# Shaping a minibinder for a bacterial ASCH domain

The target is a bacterial ASCH domain-containing protein. The site considered here consists mostly of loops and strands, mixing charged, polar and hydrophobic side chains. The binder is a 92-residue miniprotein.

Target sequence: MKGLIIKPNWADLILSGKKTWEIRGSNTKIRGTIALIKSGTGMIFGTAVLTKSFHVTQTALDQGFRNHRIPETVEITYEKPHVWELTAVKRFEEPIPYTHPKGAVIWVNLPDELF

Starting binder: QNLADAFPFSGTEEEEAVKDFLELVWELLEDDQKERLRKALKGLEDLELEFESEDGAKNKLEIRRKGDRLYIKLEAKDADGEIYEDSYWVRV

This is the structural model for those sequences.
Amino acid sequence: MKGLIIKPNWADLILSGKKTWEIRGSNTKIRGTIALIKSGTGMIFGTAVLTKSFHVTQTALDQGFRNHRIPETVEITYEKPHVWELTAVKRFEEPIPYTHPKGAVIWVNLPDELF
Amino acid sequence: QNLADAFPFSGTEEEEAVKDFLELVWELLEDDQKERLRKALKGLEDLELEFESEDGAKNKLEIRRKGDRLYIKLEAKDADGEIYEDSYWVRV
Repeated sequence: MKGLIIKPNWADLILSGKKTWEIRGSNTKIRGTIALIKSGTGMIFGTAVLTKSFHVTQTALDQGFRNHRIPETVEITYEKPHVWELTAVKRFEEPIPYTHPKGAVIWVNLPDELF
Repeated sequence: QNLADAFPFSGTEEEEAVKDFLELVWELLEDDQKERLRKALKGLEDLELEFESEDGAKNKLEIRRKGDRLYIKLEAKDADGEIYEDSYWVRV
């Protein structure tokens, strides 16, 4: 299973179900169930289903707060912002430890046995 | 060498994301690669750096100065051959 590394504050919004749009600088072809990792913790906090990846305009970002939950006070200056749409969030009762592979920077390959 | 000494001012989501990403990579770099990265983050030279994660992803970091900003691109190819990238603008 692939795990996505996310800053803890944005991960909490995803885990609560409030944030369905993770904003990234590029497209992804990865789909299906992914693990949600809070960066810097060495832990997996839940899963979500990545359903879509699409480019967005600044206008769509300005109108999309209900989905991305990024306040106007936070600057988004990606050259080509993309939405990675996350659904079917499952928050674990207790986070699961994993061994972070040295040099893994966006995605982590996780053994399926952890789940 | 300390990554914080090499990193430009942080004030945008992109600058914070680049800092977080570089912290994950820093321990893999040899001293000469760290020096090249330091120079690139100060806008003194362009950088292209390839590294492999322990789980088999092949990564390429590019830094290019464009005026008063740096263009920073991470490109990764996972073990299944899927290619993805992020790109960032930071101030020099």

All structures and changes in binding described here are computed predictions, not laboratory measurements. Each variant is compared with its parent, the best design so far, and its mutations are carried forward only if it improves on that parent. Mutations always refer to the binder.

## The loop at positions 54 and 55, and strand 4

Problem: What happens when E54Q/E82W neutralizes a loop glutamate and puts tryptophan on strand 4?

Solution: The variant is a poorer predicted binder. It loses two negative charges, but neither it nor the parent docks reliably, so contacts cannot explain why.

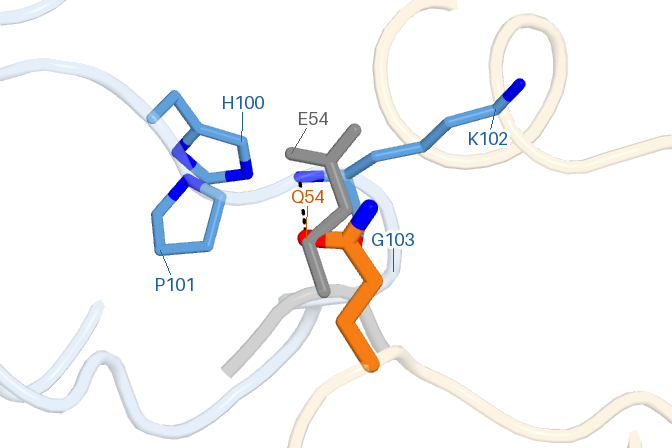
E54Q near target His100, Pro101, Lys102 and Gly103, with the old side chain gray, the new one orange and target residues blue. The close-ups each come from a single predicted structure, whose polar contacts are dashed; the text goes by what most predictions agree on, which may be fewer bonds.

Problem: How does D55V/E85S fare, with valine in the loop and serine on strand 4?

Solution: By the model, it is less likely to bind. Again two acids disappear, though without a trustworthy complex, blaming charge is a guess.

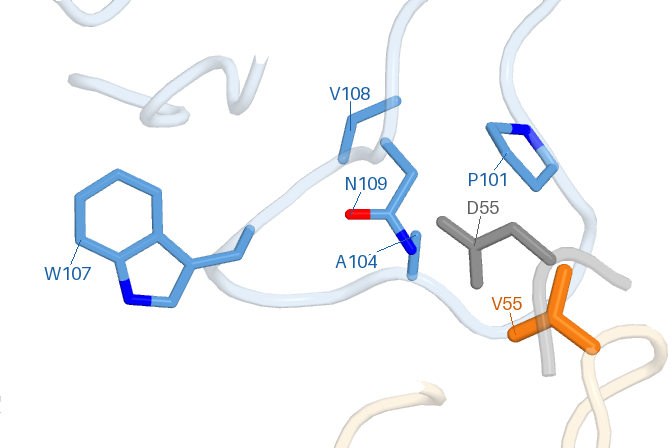
D55V with target Pro101, Ala104 and Asn109.

Problem: D86W/S87I makes two polar neighbors on strand 4 hydrophobic. What follows?

Solution: The result is a poorer predicted binder. Both side chains grow, but what they face on the target remains uncertain.

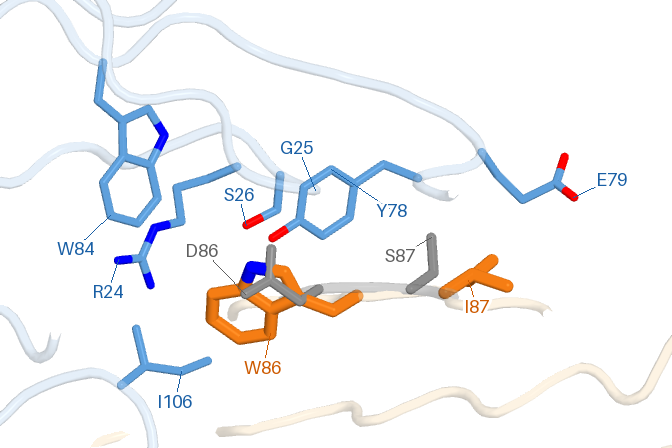
D86W/S87I with target Arg24, Tyr78 and Ile106.

## Helix 1 and the sheet

Problem: What does E16Q/L24V do by removing a charge and shortening a leucine in helix 1?

Solution: It is about as likely to bind, by the model, so the starting design remains the parent. Its placement is still unresolved.

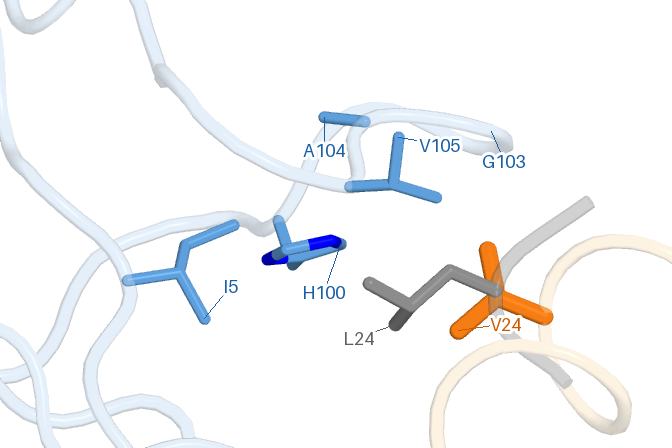
L24V with target Ile5, His100 and Val105.

Problem: E14N/Y71M puts an amide in helix 1 and replaces a strand 3 ring with flexible methionine. How does it compare?

Solution: It is a comparable predicted binder, with no dependable contacts to interpret.

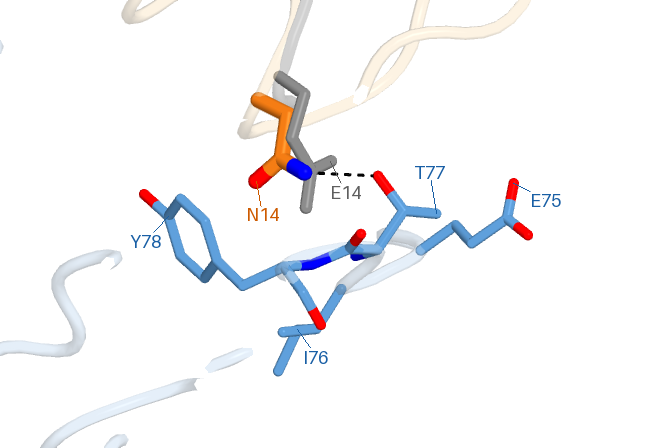
E14N with target Glu75, Thr77 and Tyr78.

Problem: What comes of L28I/E52L, which moves a side-chain branch in helix 1 and replaces a strand 1 acid with leucine?

Solution: Binding is about as likely as before, by the model. The added hydrophobic surface brings no settled orientation.

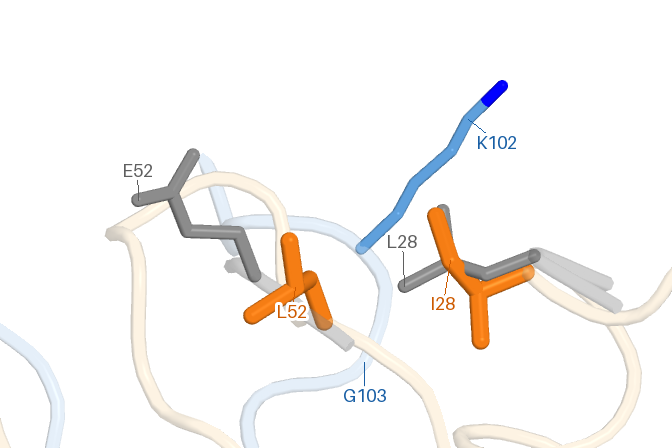
L28I/E52L with target Lys102 and Gly103.

Problem: A17Y/S53E adds a ring to helix 1 and an acid to strand 1. Which way does the prediction go?

Solution: This is a poorer predicted binder. Either larger side chain might cause crowding, but the geometry is too uncertain to tell.

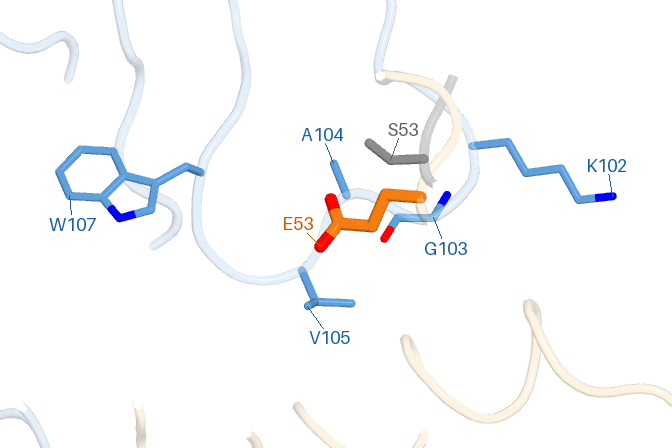
S53E with target Lys102, Gly103 and Ala104.

## The loops and the ends of strand 4

Problem: What is the effect of D55K/E82D, reversing a loop charge and shortening a strand 4 acid?

Solution: The model finds it less likely to bind, and offers no reliable contacts to explain that. Both replacements of binder Asp55 so far accompany a decline, though neither comes alone.

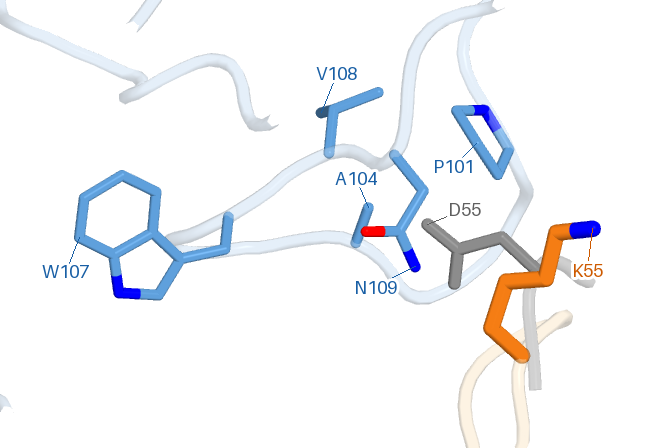
D55K with target Pro101, Trp107 and Asn109.

Problem: A79E/W89A adds a loop acid and removes a large ring from strand 4. How does it fare?

Solution: It is a better predicted binder and becomes the parent. The complex now has a well-defined arrangement, in which binder Glu79 makes no consistent contact and Ala89 only grazes target Glu75 and Thr77. Removing bulk may let the strand settle against the target, but the added charge could also contribute.

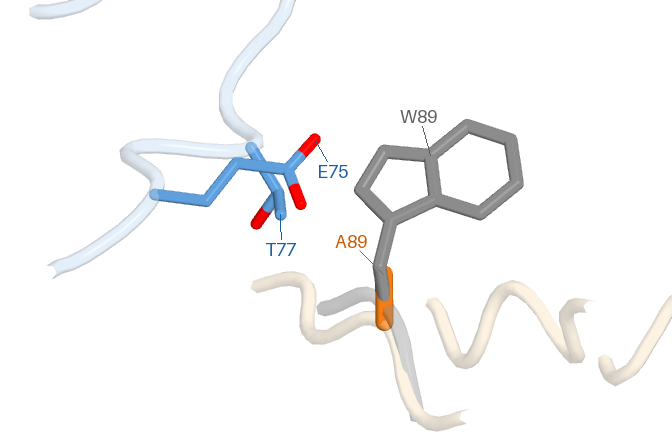
W89A near target Glu75 and Thr77, with the old binder laid onto the new pose.

## Strand 1, its loop and the rest of the sheet

Problem: What happens when S53L/D86V puts hydrophobic side chains on strands 1 and 4?

Solution: The variant is far less likely to bind, by the model, and loses its defined placement. In the parent, Ser53 rests against target Gly103, while Asp86 forms a salt bridge with target Arg24 and a hydrogen bond to target Tyr78. Valine can make neither bond, and leucine may be too large beside the target loop.

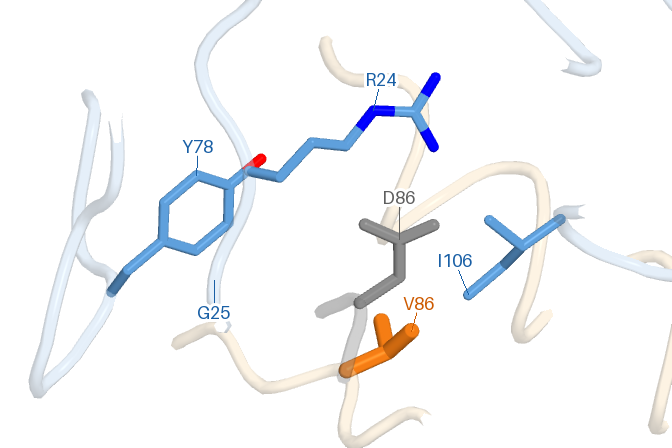
D86V with target Arg24, Tyr78 and Ile106.

Problem: E54G/Y84I removes a loop side chain and swaps a strand 4 tyrosine for isoleucine. What results?

Solution: A much poorer predicted binder results, with no reliable docking. The parent's Glu54 lies against target Pro101 and Lys102, hydrogen bonding to the latter's backbone. Its Tyr84 hydrogen bonds to target Thr28 and nestles against target Trp84 and Trp107. Glycine probably loosens the loop, while isoleucine offers neither ring nor hydroxyl.

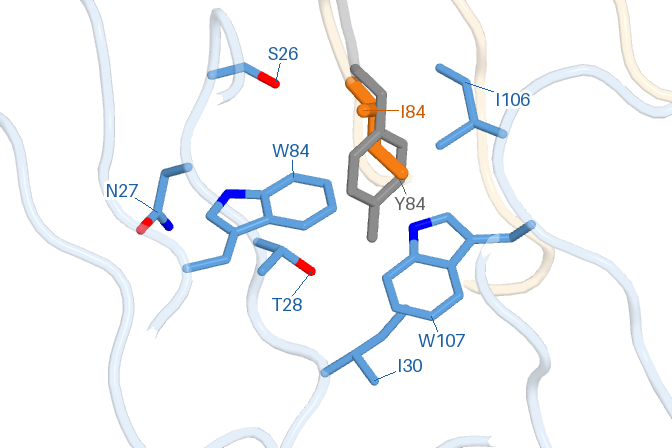
Y84I with target Thr28, Trp84 and Trp107.

Problem: How does E54I/Y88K compare, with isoleucine in the loop and lysine on strand 4?

Solution: By the model, binding is far less likely, and the arrangement becomes uncertain. Isoleucine cannot reproduce the side-chain hydrogen bond from binder Glu54 to the backbone of target Lys102. The parent's Tyr88 leans on target Lys7, so a lysine there may be repelled.

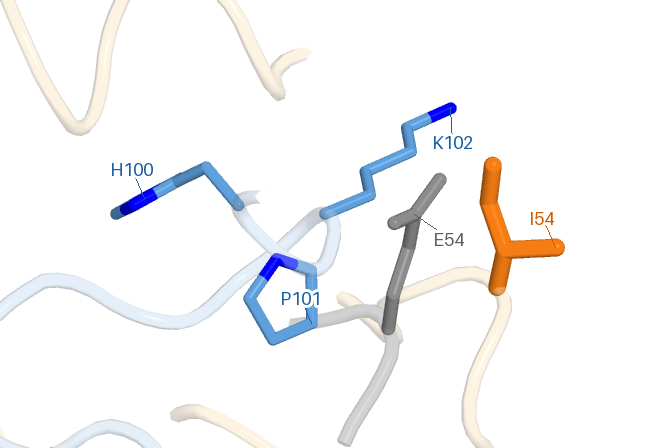
E54I with target His100, Pro101 and Lys102.

Problem: S53D/N59F places an acid on strand 1 and a ring on strand 2. What is the outcome?

Solution: It is a far poorer predicted binder that no longer docks clearly. The parent's Ser53 sits against target Gly103, and its Asn59 brushes target Gly103 and Val105. That close approach may leave little room for a charge or a phenyl ring.

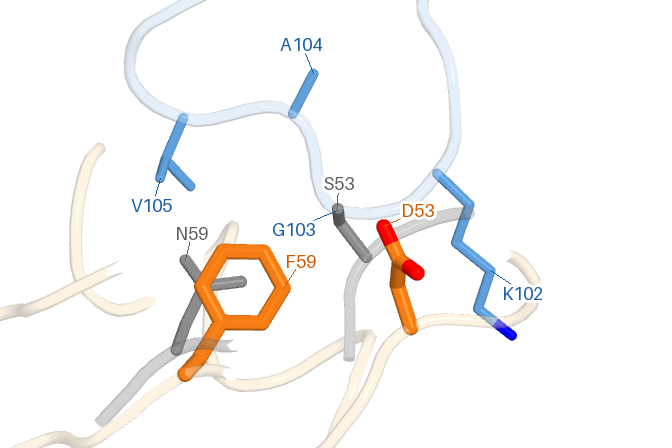
S53D/N59F with target Lys102, Gly103, Ala104 and Val105.

## Helix 1 and the sheet around the target's Gly103 loop

Problem: What does L28G/I83V do by trimming side chains in helix 1 and strand 4?

Solution: It is a far better predicted binder and becomes the parent. Binder Leu28 presses on target Lys102 and Gly103, whereas Gly28 hardly reaches them. Position 83 only skims target Ser26 and Asn27 with either side chain.

Elsewhere, binder Ser53 gains contact with target Ala104, and binder Asp55 and Asn59 gain hydrogen bonds to the backbones of target Asn109 and Gly103, respectively. Binder Leu24 gives up a backbone hydrogen bond with target Gly103 and contact with target Val105. This suggests that removing Leu28 lets the target loop reseat, although neither mutation is tested alone.

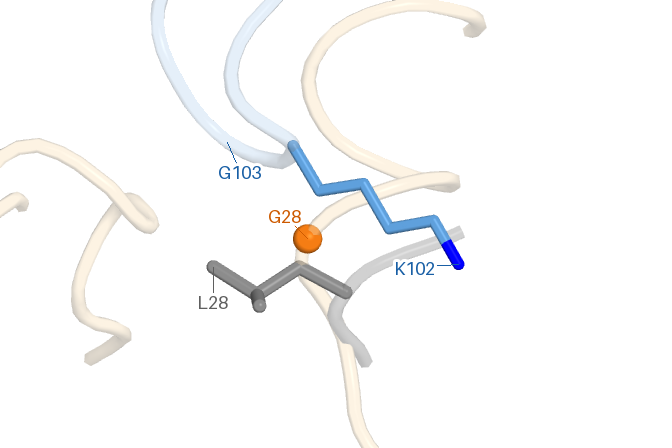
L28G with target Lys102 and Gly103.

Problem: L24W/A89W puts tryptophans in helix 1 and strand 4. How does the model respond?

Solution: It finds the variant much less likely to bind. Binder Leu24 touches target Ile5 and His100, but Trp24 keeps only His100, and Trp89 merely grazes target Thr77. Despite some new contacts, hydrogen bonds from binder Tyr84 to target Thr28 and binder Ser87 to target Thr77 disappear. The added bulk may displace strand 4.

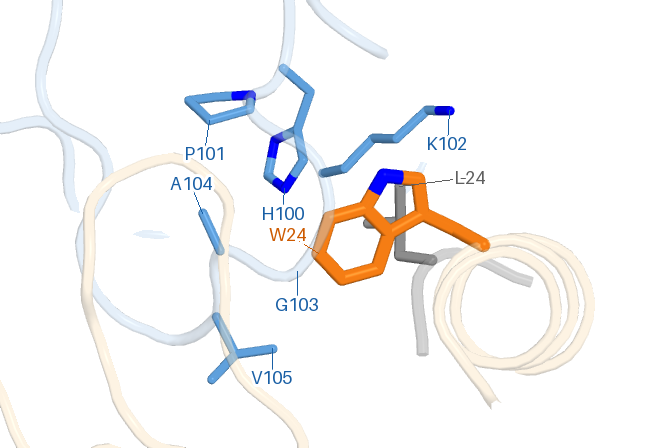
L24W near target His100, Gly103 and Val105, with the old binder laid onto the new pose.

Problem: What follows when E14N/D78G removes acids from helix 1 and strand 3?

Solution: The variant is a similar predicted binder, so the parent stays. Binder position 14 eases away from target Val74, position 78 loses a faint contact with target Lys2, and Tyr84 gains contact with target Ile106. Neither acid appears essential.

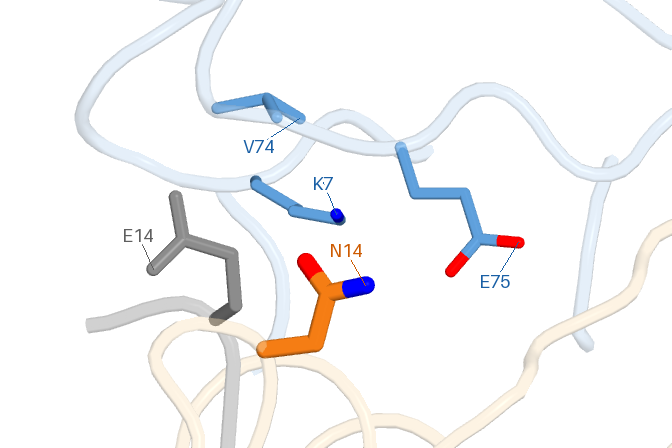
E14N with target Lys7, Val74 and Glu75.

Problem: D55A/D86W replaces aspartates in the loop and strand 4. How does it fare?

Solution: It is a much poorer predicted binder. Binder Ala55 still touches target Pro101 but lacks the hydrogen bond to target Asn109. Binder Trp86 only brushes target Tyr78 and Ile106, forfeiting the Arg24 salt bridge and Tyr78 hydrogen bond. Binder Tyr84 also loses its bond to target Thr28. New contacts with target Ser26 and Ile106 apparently cannot compensate.

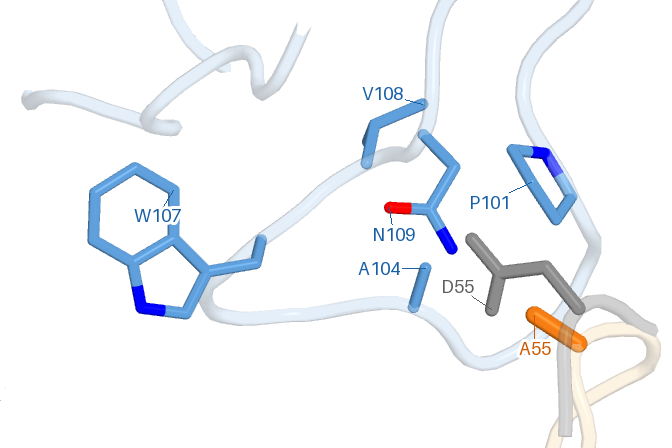
D55A with target Pro101, Ala104 and Asn109.

## The whole interface

The best design carries L28G/A79E/I83V/W89A and is a far better predicted binder than the start.

Final binder: QNLADAFPFSGTEEEEAVKDFLELVWEGLEDDQKERLRKALKGLEDLELEFESEDGAKNKLEIRRKGDRLYIKLEAKDEDGEVYEDSYAVRV

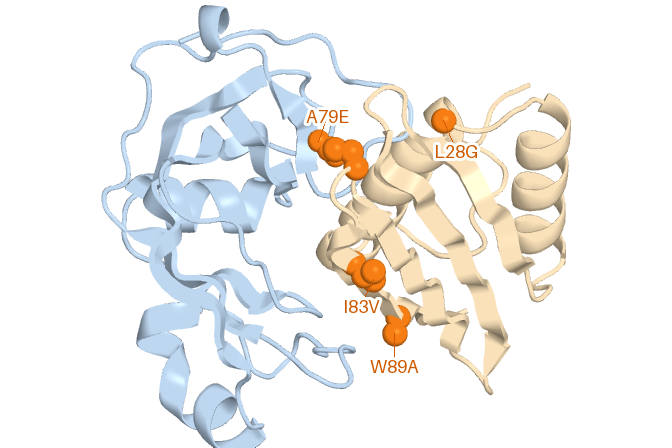
The final complex, with the target pale blue, the binder pale orange and side chains that differ from the start as orange spheres.

Because the mutations come in pairs, preferences at single positions are inferences. On binder strand 4, the predictions favor aspartate at 86 to meet target Arg24 and Tyr78, and tyrosine at 84 to bond with target Thr28 and lie against target Trp84 and Trp107. They also favor tyrosine over lysine at 88, and a small residue at 89. Binder Glu79 ends up forming a salt bridge with target Lys2 and a hydrogen bond to target Asn109.

Around the target's Gly103 loop, the predictions favor room and polar partners: glycine at binder position 28, serine at 53, glutamate at 54, aspartate at 55 and asparagine at 59, with leucine rather than tryptophan at 24. They disfavor crowding this loop or trading the binder's hydrogen bonds and salt bridges for hydrophobic bulk.